# Designing a minibinder against a CdiI immunity protein

The target was a CdiI immunity protein domain-containing protein from Xanthomonadaceae.

Target sequence: MDHRAAILAKLASFDEPTAPLIDELRSMGWDWTGEPLLVLTAEHFLTVMDRFLSGRLTADQVEEWAENLEQREDVGFASGKEELLDEMLFFLANPSINYGITQESVSRLRQRLLEG

Starting binder: MSEKERRFLRLLLRVIRRHAKIFRVIAERAEELEKNEEGSAEDIIELIEIVKKYLEKFRDRLERMEEAVRKQ

Every structure and every effect on binding here came from computer prediction, and none was measured.

## Trial 1

Leu11Glu + Val25Ile vs. the starting design, our first reference: predicted stronger. On the binder's first helix, Leu11 had rested against the target's Trp32 and Glu73, whereas Glu11 lay against Trp30. Ile25 kept valine's partners, the target's Phe90 and Ile97, and its extra carbon may have filled that greasy patch better. On the second helix, the binder's Arg64 gained a salt bridge to the target's Glu73. We couldn't divide the credit, and both mutations went into the new reference.

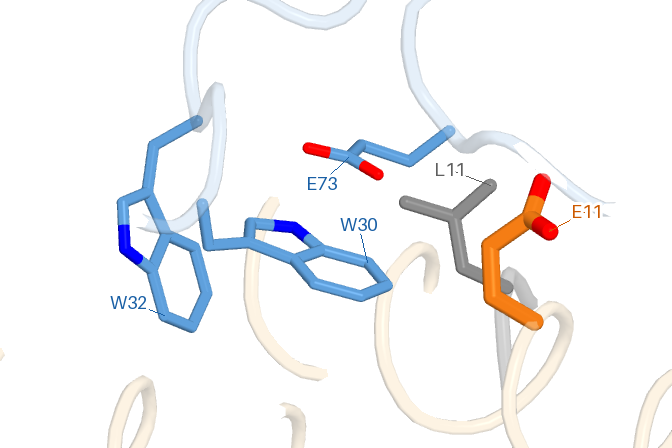
Leu11Glu near the target's Trp30, Trp32 and Glu73, with the old side chain gray, the new one orange and target residues blue. In every panel, a dashed line is a polar contact in that particular model; a bond that most other predictions lack is treated as absent in the text.

## Trial 2

The Lys4Val + Arg61Leu + Arg64Glu variant probably bound less strongly, by the prediction, so the reference stayed. Val4 still touched the target's Trp32. But look at the second helix: Arg61 had donated a hydrogen bond to the backbone of the target's Gln71, which leucine's side chain cannot do. Glu64 also gave up the salt bridge to the target's Glu73 and only grazed Trp30. Either loss could have mattered.

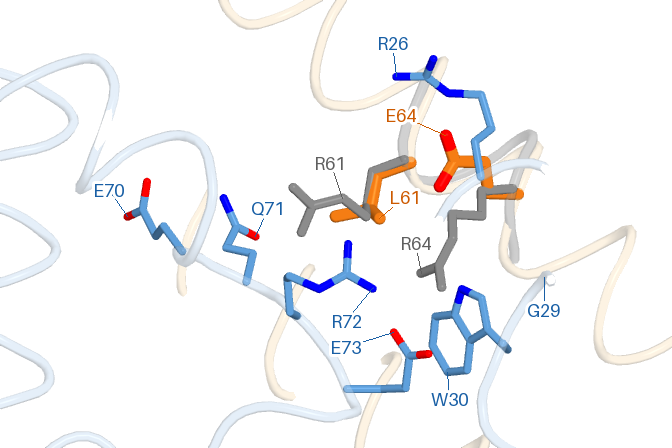
Arg64Glu and Arg61Leu near the target's Trp30, Gln71 and Glu73.

## Trial 3

Swap in Arg29Lys + Arg64Glu, and the modelled binder ended up binding about like the reference, which we kept. Lys29 traded a hydrogen bond to the backbone of the target's Ser96 for contact with Ile97. Glu64 held no lasting contact, losing the bridge to the target's Glu73 but also escaping its positive Arg4 and Arg72. The binder's Arg61 took over that bridge, perhaps compensating.

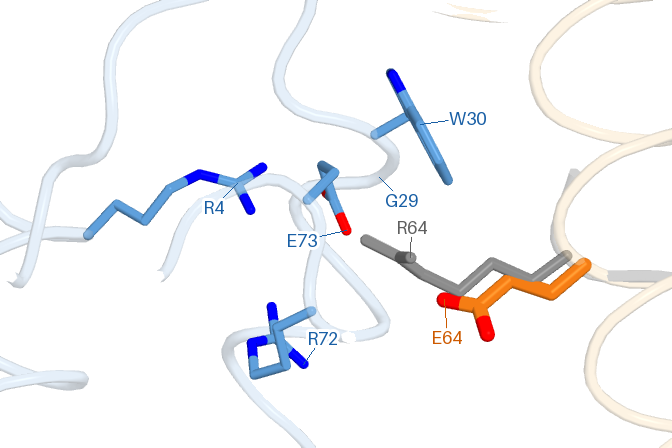
Arg64Glu amid the target's Arg4, Trp30, Arg72 and Glu73.

## Trial 4

Arg14Asn + Tyr54Phe vs. the reference: predicted weaker, and not kept. The binder's Arg14 had only skimmed the target, and Asn14 found no stable partner. On the second helix, Tyr54 had hydrogen-bonded to the target's Asn94 while leaning on Ile97. Phenylalanine, lacking the hydroxyl, lay against the target's Phe90 instead, and the whole binder shifted. That suggested the bond to Asn94 had helped position it.

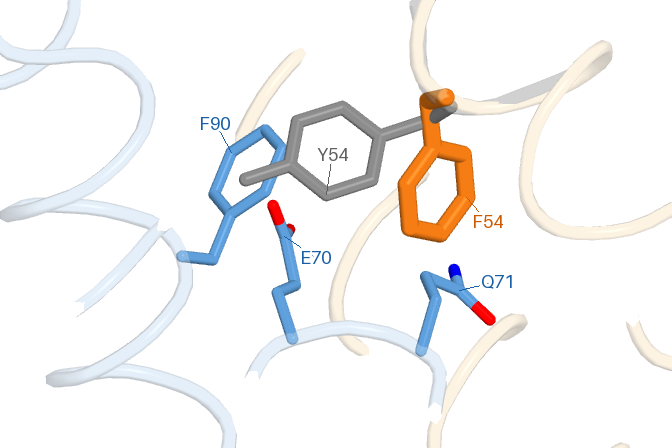
Tyr54Phe near the target's Glu70, Gln71 and Phe90, with the old binder laid onto the new pose.

## Trial 5

The Ile25Leu + Arg64Lys variant was computed to bind much less strongly, and we dropped it. Why, with such conservative changes? Leu25 still met the target's Phe90 and Ile97, but its different branching may have disturbed the fit, since the binder's neighboring Ile26 came off Ile97. Lys64 stayed on the target's Trp30 without bridging to Glu73. The contacts only partly explained so large a drop.

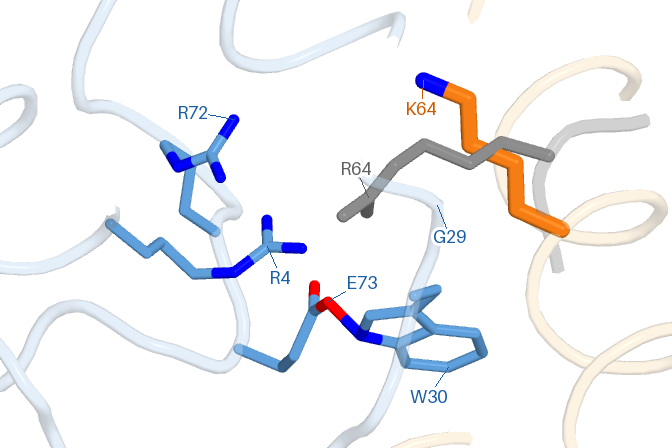
Arg64Lys beside the target's Trp30, Arg72 and Glu73.

## Trial 6

With Lys4Leu + Tyr54His swapped in, the binder ended up far weaker in the prediction, and the reference stood. His54 preserved the hydrogen bond to the target's Asn94, though not tyrosine's packing, so that bond alone was no guarantee. At the other end, Leu4 hardly reached the target's Trp32, and the binder's Arg7 lost its hydrogen bond to that residue's backbone. Both ends seemed to loosen.

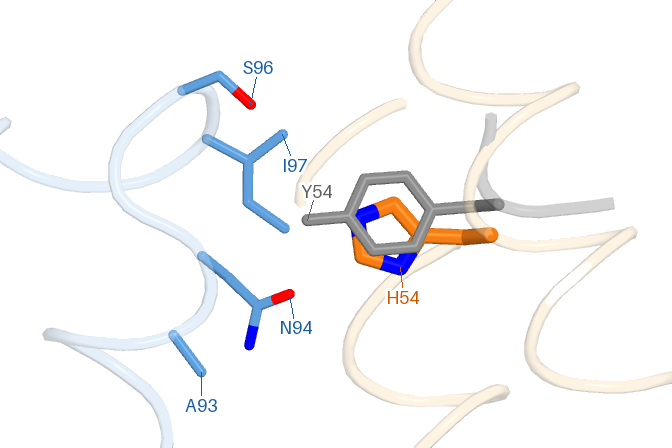
Tyr54His near the target's Ala93, Asn94, Ser96 and Ile97.

## Trial 7

Arg18Tyr + Tyr54Lys + Gln72His vs. the reference: predicted stronger. Midway along the first helix, Arg18 had formed salt bridges with the target's Glu70 and Asp86. Tyr18 instead hydrogen-bonded to Glu70 and Asn94 and nestled against Glu70, Gln71 and Phe90. A ring tipped with a hydroxyl plausibly suited this partly greasy, partly polar spot. Lys54 kept the bond to the target's Asn94, and His72, at the binder's tail, touched Trp32 as glutamine had. All three entered the new reference.

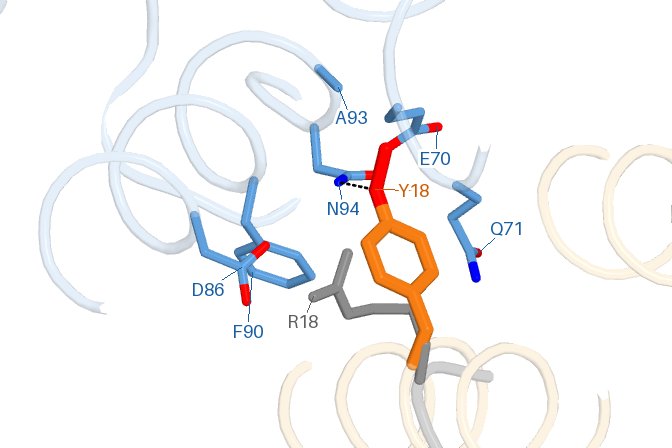
Arg18Tyr among the target's Glu70, Gln71, Asp86, Phe90 and Asn94.

## Trial 8

The Phe8Met + Arg14Lys variant probably bound about as strongly, the prediction said, and the reference was unchanged. Met8 covered the target's Trp30 and Trp32 just as phenylalanine had, so a long, flexible hydrophobic chain could apparently stand in for the ring. The binder's Lys14, like the arginine before it, only brushed the target's Gln71.

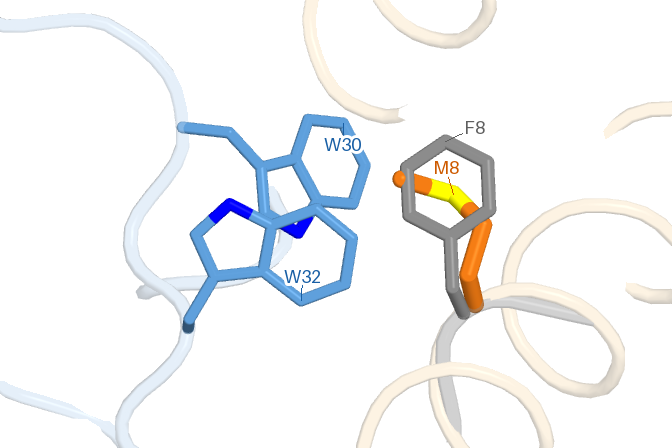
Phe8Met against the target's Trp30 and Trp32.

## Trial 9

Swapping in Arg61Tyr + Ala68Leu left a much weaker predicted binder, which we set aside. Tyr61 lay against the target's Gln71 but, like leucine earlier, made no hydrogen bond to its backbone. Little Ala68 had sat against the target's Trp30, yet the larger leucine scarcely touched it. Perhaps there was no room, because the binder's Lys4 and His72 also came away from the target's Trp32.

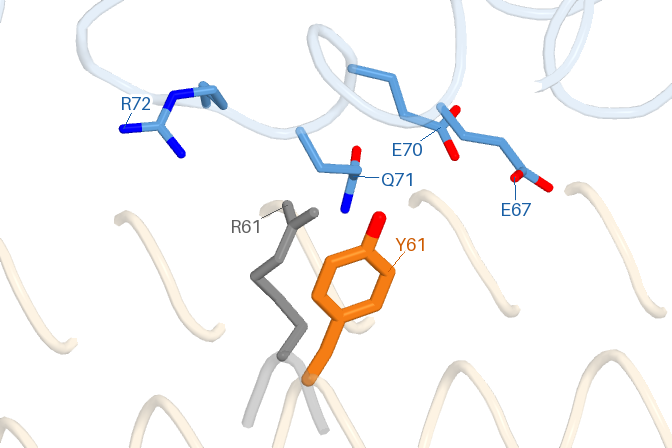
Arg61Tyr near the target's Glu67, Glu70, Gln71 and Arg72.

## Trial 10

Arg14Leu + Tyr18Ser + Arg29Trp vs. the reference: predicted far weaker, and discarded. No reliable binding arrangement emerged, so we had no new contacts to read. The binder's Arg14 had been marginal, and Arg29 had bonded to the backbone of the target's Ser96. The natural suspect was position 18, where serine was probably too short to span the target's Glu70, Phe90 and Asn94, but that remained an inference.

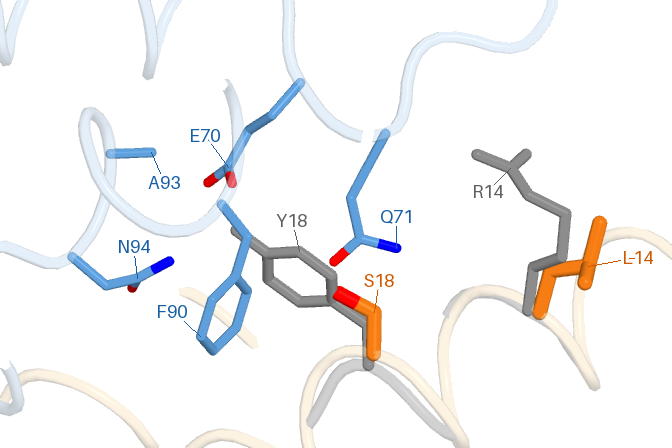
Tyr18Ser and Arg14Leu, laid onto the earlier design's pose, near the target's Glu70, Gln71, Phe90 and Asn94.

## Trial 11

The Arg7Asn + Phe8Ala variant was expected to bind much less strongly, and was not kept. Arg7 had hydrogen-bonded to the backbone of the target's Trp32 and rested on Gly34, while the shorter asparagine merely skimmed that loop. Ala8 retained the target's Trp32 but lost Trp30. The binder's Ala68 and Val69 picked up contact with Trp32, apparently too little to make up for it.

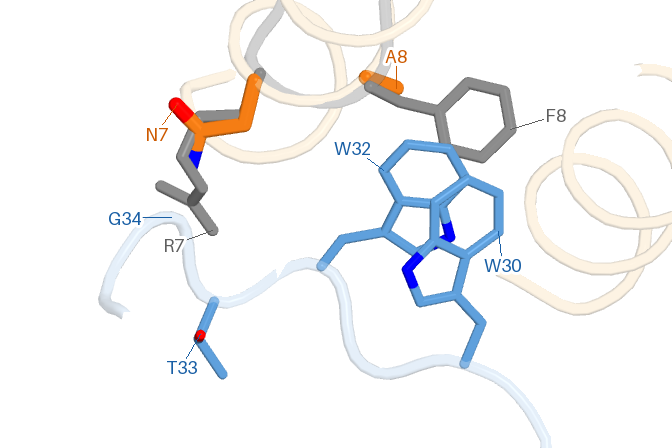
Arg7Asn and Phe8Ala beside the target's Trp30, Trp32, Thr33 and Gly34.

## Trial 12

Swap in Arg7Gln + Met65Trp, and the modelled binder ended up far weaker, leaving the reference in place. Gln7 touched the target's Trp32, but the backbone hydrogen bond was gone again. Trp65 met the target's Trp30, as methionine had, though its bulk may have crowded the site. The binder's Lys4 and His72 left Trp32, and its Glu11 left Trp30 and sat unfavorably near the target's Glu73.

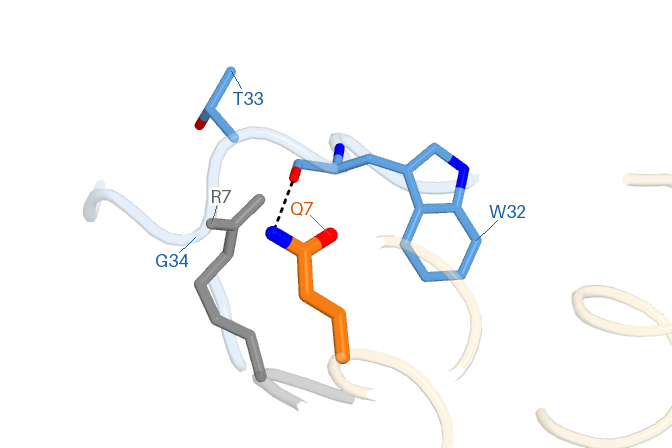
Arg7Gln beside the target's Trp32, Thr33 and Gly34.

## Trial 13

Lys4Val + Val15Ile vs. the reference: predicted weaker, so neither was carried forward. The long stem of Lys4 had lain against the target's Trp32; this time valine made no lasting contact, and the binder's His72 lost that tryptophan too. Ile15 only grazed the target's Trp30 and Gln71, so its added carbon seemed to offer little in return.

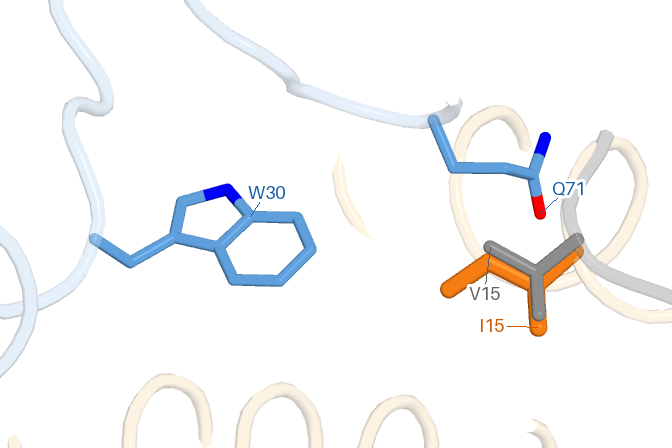
Val15Ile near the target's Trp30 and Gln71.

## Trial 14

The Tyr18Arg + His72Gln variant was predicted to bind much less strongly, and the reference held. Notice that this undid trial 7 except for Lys54. Arg18 recovered its salt bridges to the target's Glu70 and Asp86 but lacked tyrosine's bond to Asn94. Gln72 came off the target's Trp32, as did the binder's Lys4 and Arg7. So Lys54 alone did not account for the earlier gain, which apparently needed Tyr18, His72 or both.

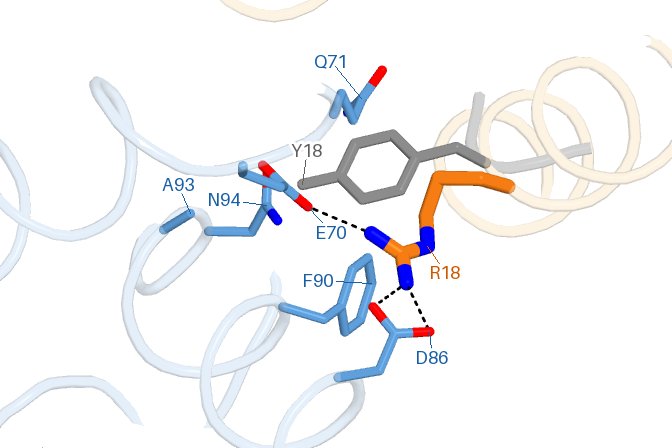
Tyr18Arg among the target's Glu70, Gln71, Asp86, Phe90 and Asn94.

## Trial 15

With Phe8Gly + Lys54Leu swapped in, we got a far weaker predicted binder, and dropped it. It had no dependable placement on the target, so we could reason only from what was removed. Glycine offered no side chain to the target's Trp30 and Trp32, and it also tends to destabilize helices. Leucine's side chain could not hydrogen-bond to the target's Asn94. Both ends of the interface may have lost an anchor.

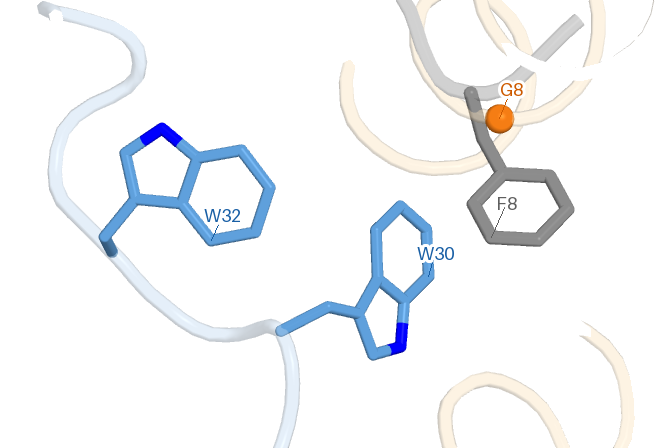
Phe8Gly beside the target's Trp30 and Trp32.

## Trial 16

Ile22Val + His72Phe vs. the reference: predicted weaker, and not adopted. On the first helix, Ile22 had fitted against the target's Phe90, Asn94 and Ile97; valine, a carbon smaller, no longer reached Asn94. Phe72 did not hold histidine's contact with the target's Trp32, so an aromatic ring alone was apparently not enough there.

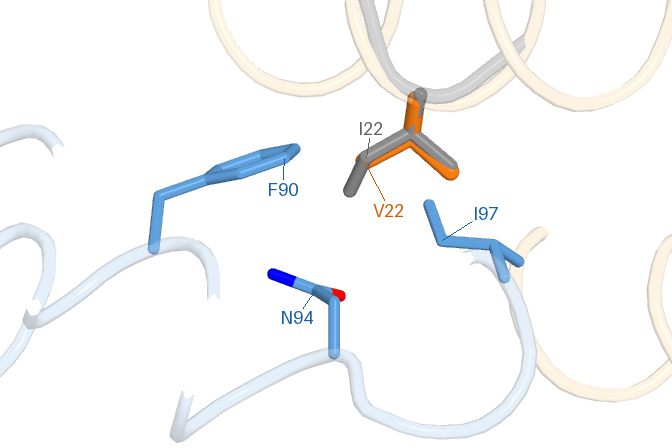
Ile22Val against the target's Phe90, Asn94 and Ile97.

## Trial 17

The Arg61Lys + Arg64Glu variant probably bound more strongly, by the prediction, and became the reference. Unlike leucine and tyrosine, Lys61 preserved the hydrogen bond to the backbone of the target's Gln71, though it packed less than arginine had. Arg64 by now had no stable partner, and Glu64 sat near the target's Glu73, a pairing of like charges. These contacts did not explain the gain. Glu64 had also appeared in a weaker and an equivalent variant, so we couldn't credit it alone.

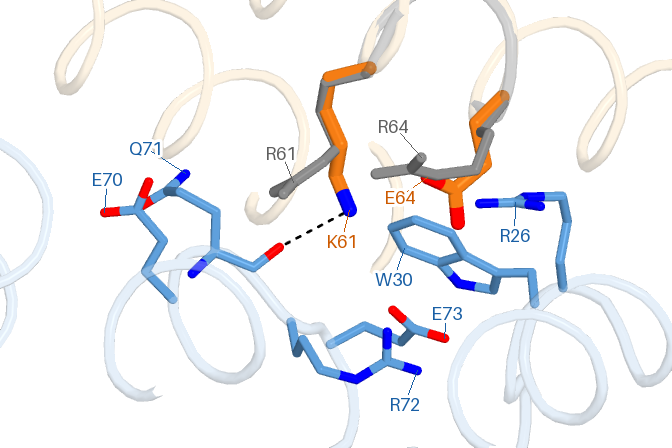
Arg61Lys and Arg64Glu near the target's Trp30, Gln71, Arg72 and Glu73.

## Trial 18

Swapping in Arg7Glu + Ile26Val + Met65Gln gave a much weaker computed binder, so the reference remained. Glu7 could not donate arginine's hydrogen bond to the backbone of the target's Trp32, although the binder's Lys4 took it over. Val26 hardly reached the target's Ile97. Gln65 traded the target's Trp30 for a hydrogen bond to Glu73, and the binder's Phe8 and His72 left Trp32. The new polar bonds apparently did not repay the lost packing.

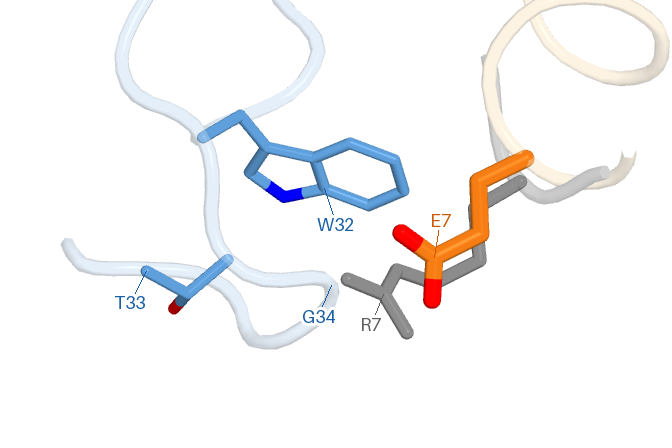
Arg7Glu beside the target's Trp32, Thr33 and Gly34.

## Trial 19

Phe8Leu + Arg29Ile vs. the reference: predicted weaker, and not kept. Leu8 still touched the target's Trp30 and Trp32, and Ile29 settled against the target's Ile97, which arginine had lately only brushed. The contacts gave no clear reason for the decline, though leucine may have covered the tryptophans less well than phenylalanine or methionine.

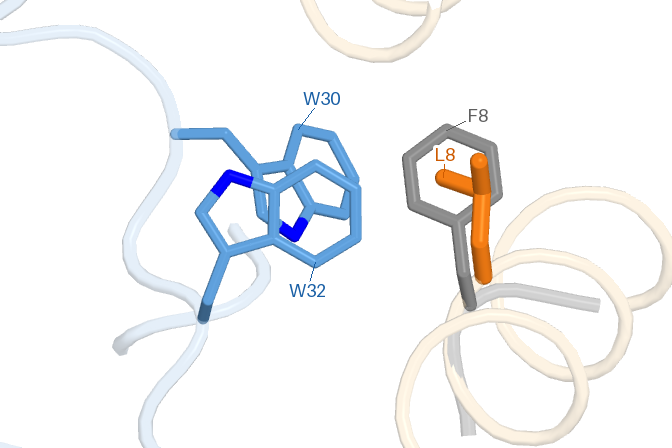
Phe8Leu against the target's Trp30 and Trp32.

## What this target wanted

The best design came from trial 17 and was predicted, with a confidently modelled interface, to bind far more strongly than the start. It carried Leu11Glu + Arg18Tyr + Val25Ile + Tyr54Lys + Arg61Lys + Arg64Glu + Gln72His.

Final binder: MSEKERRFLRELLRVIRYHAKIFRIIAERAEELEKNEEGSAEDIIELIEIVKKKLEKFRDKLEEMEEAVRKH

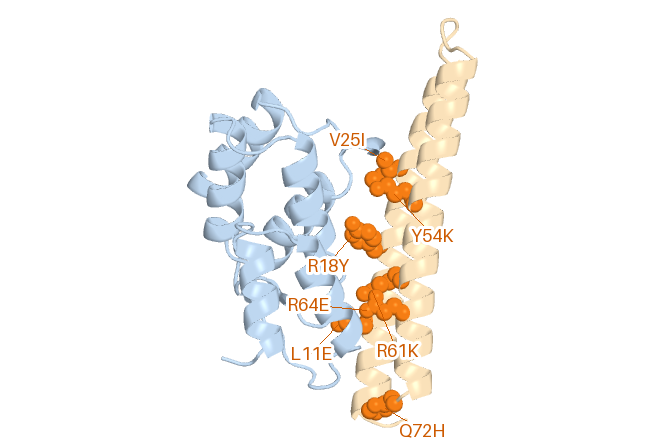
The whole final complex, with the target pale blue, the binder pale orange and the side chains that differ from the start as orange spheres.

Mutations always came in groups, so each preference was an inference. At the target's Trp30 and Trp32 loop, the predictions favored a large hydrophobic side chain at binder position 8, phenylalanine or methionine, and Arg7 to bond to the backbone. The binder's Lys4, Glu11, Met65, Ala68 and His72 completed the wrap around those tryptophans.

At the target's Phe90 and Ile97, they favored isoleucines at binder positions 22, 25 and 26, with Lys21 alongside. In between, they favored hydrogen-bond donors on the binder: Tyr18 for the target's Glu70 and Asn94, Lys54 for Asn94, and lysine or arginine at 61 for the backbone of Gln71. The binder's Lys57 added a salt bridge to the target's Glu67.

What the predictions argued against was shrinking binder positions 7, 8, 18, 22 or 26, adding bulk at 65 or 68, and putting hydrophobic side chains at 4, 54 or 61. Salt bridges alone were a poor guide; close packing with well-placed hydrogen bonds generally fared better.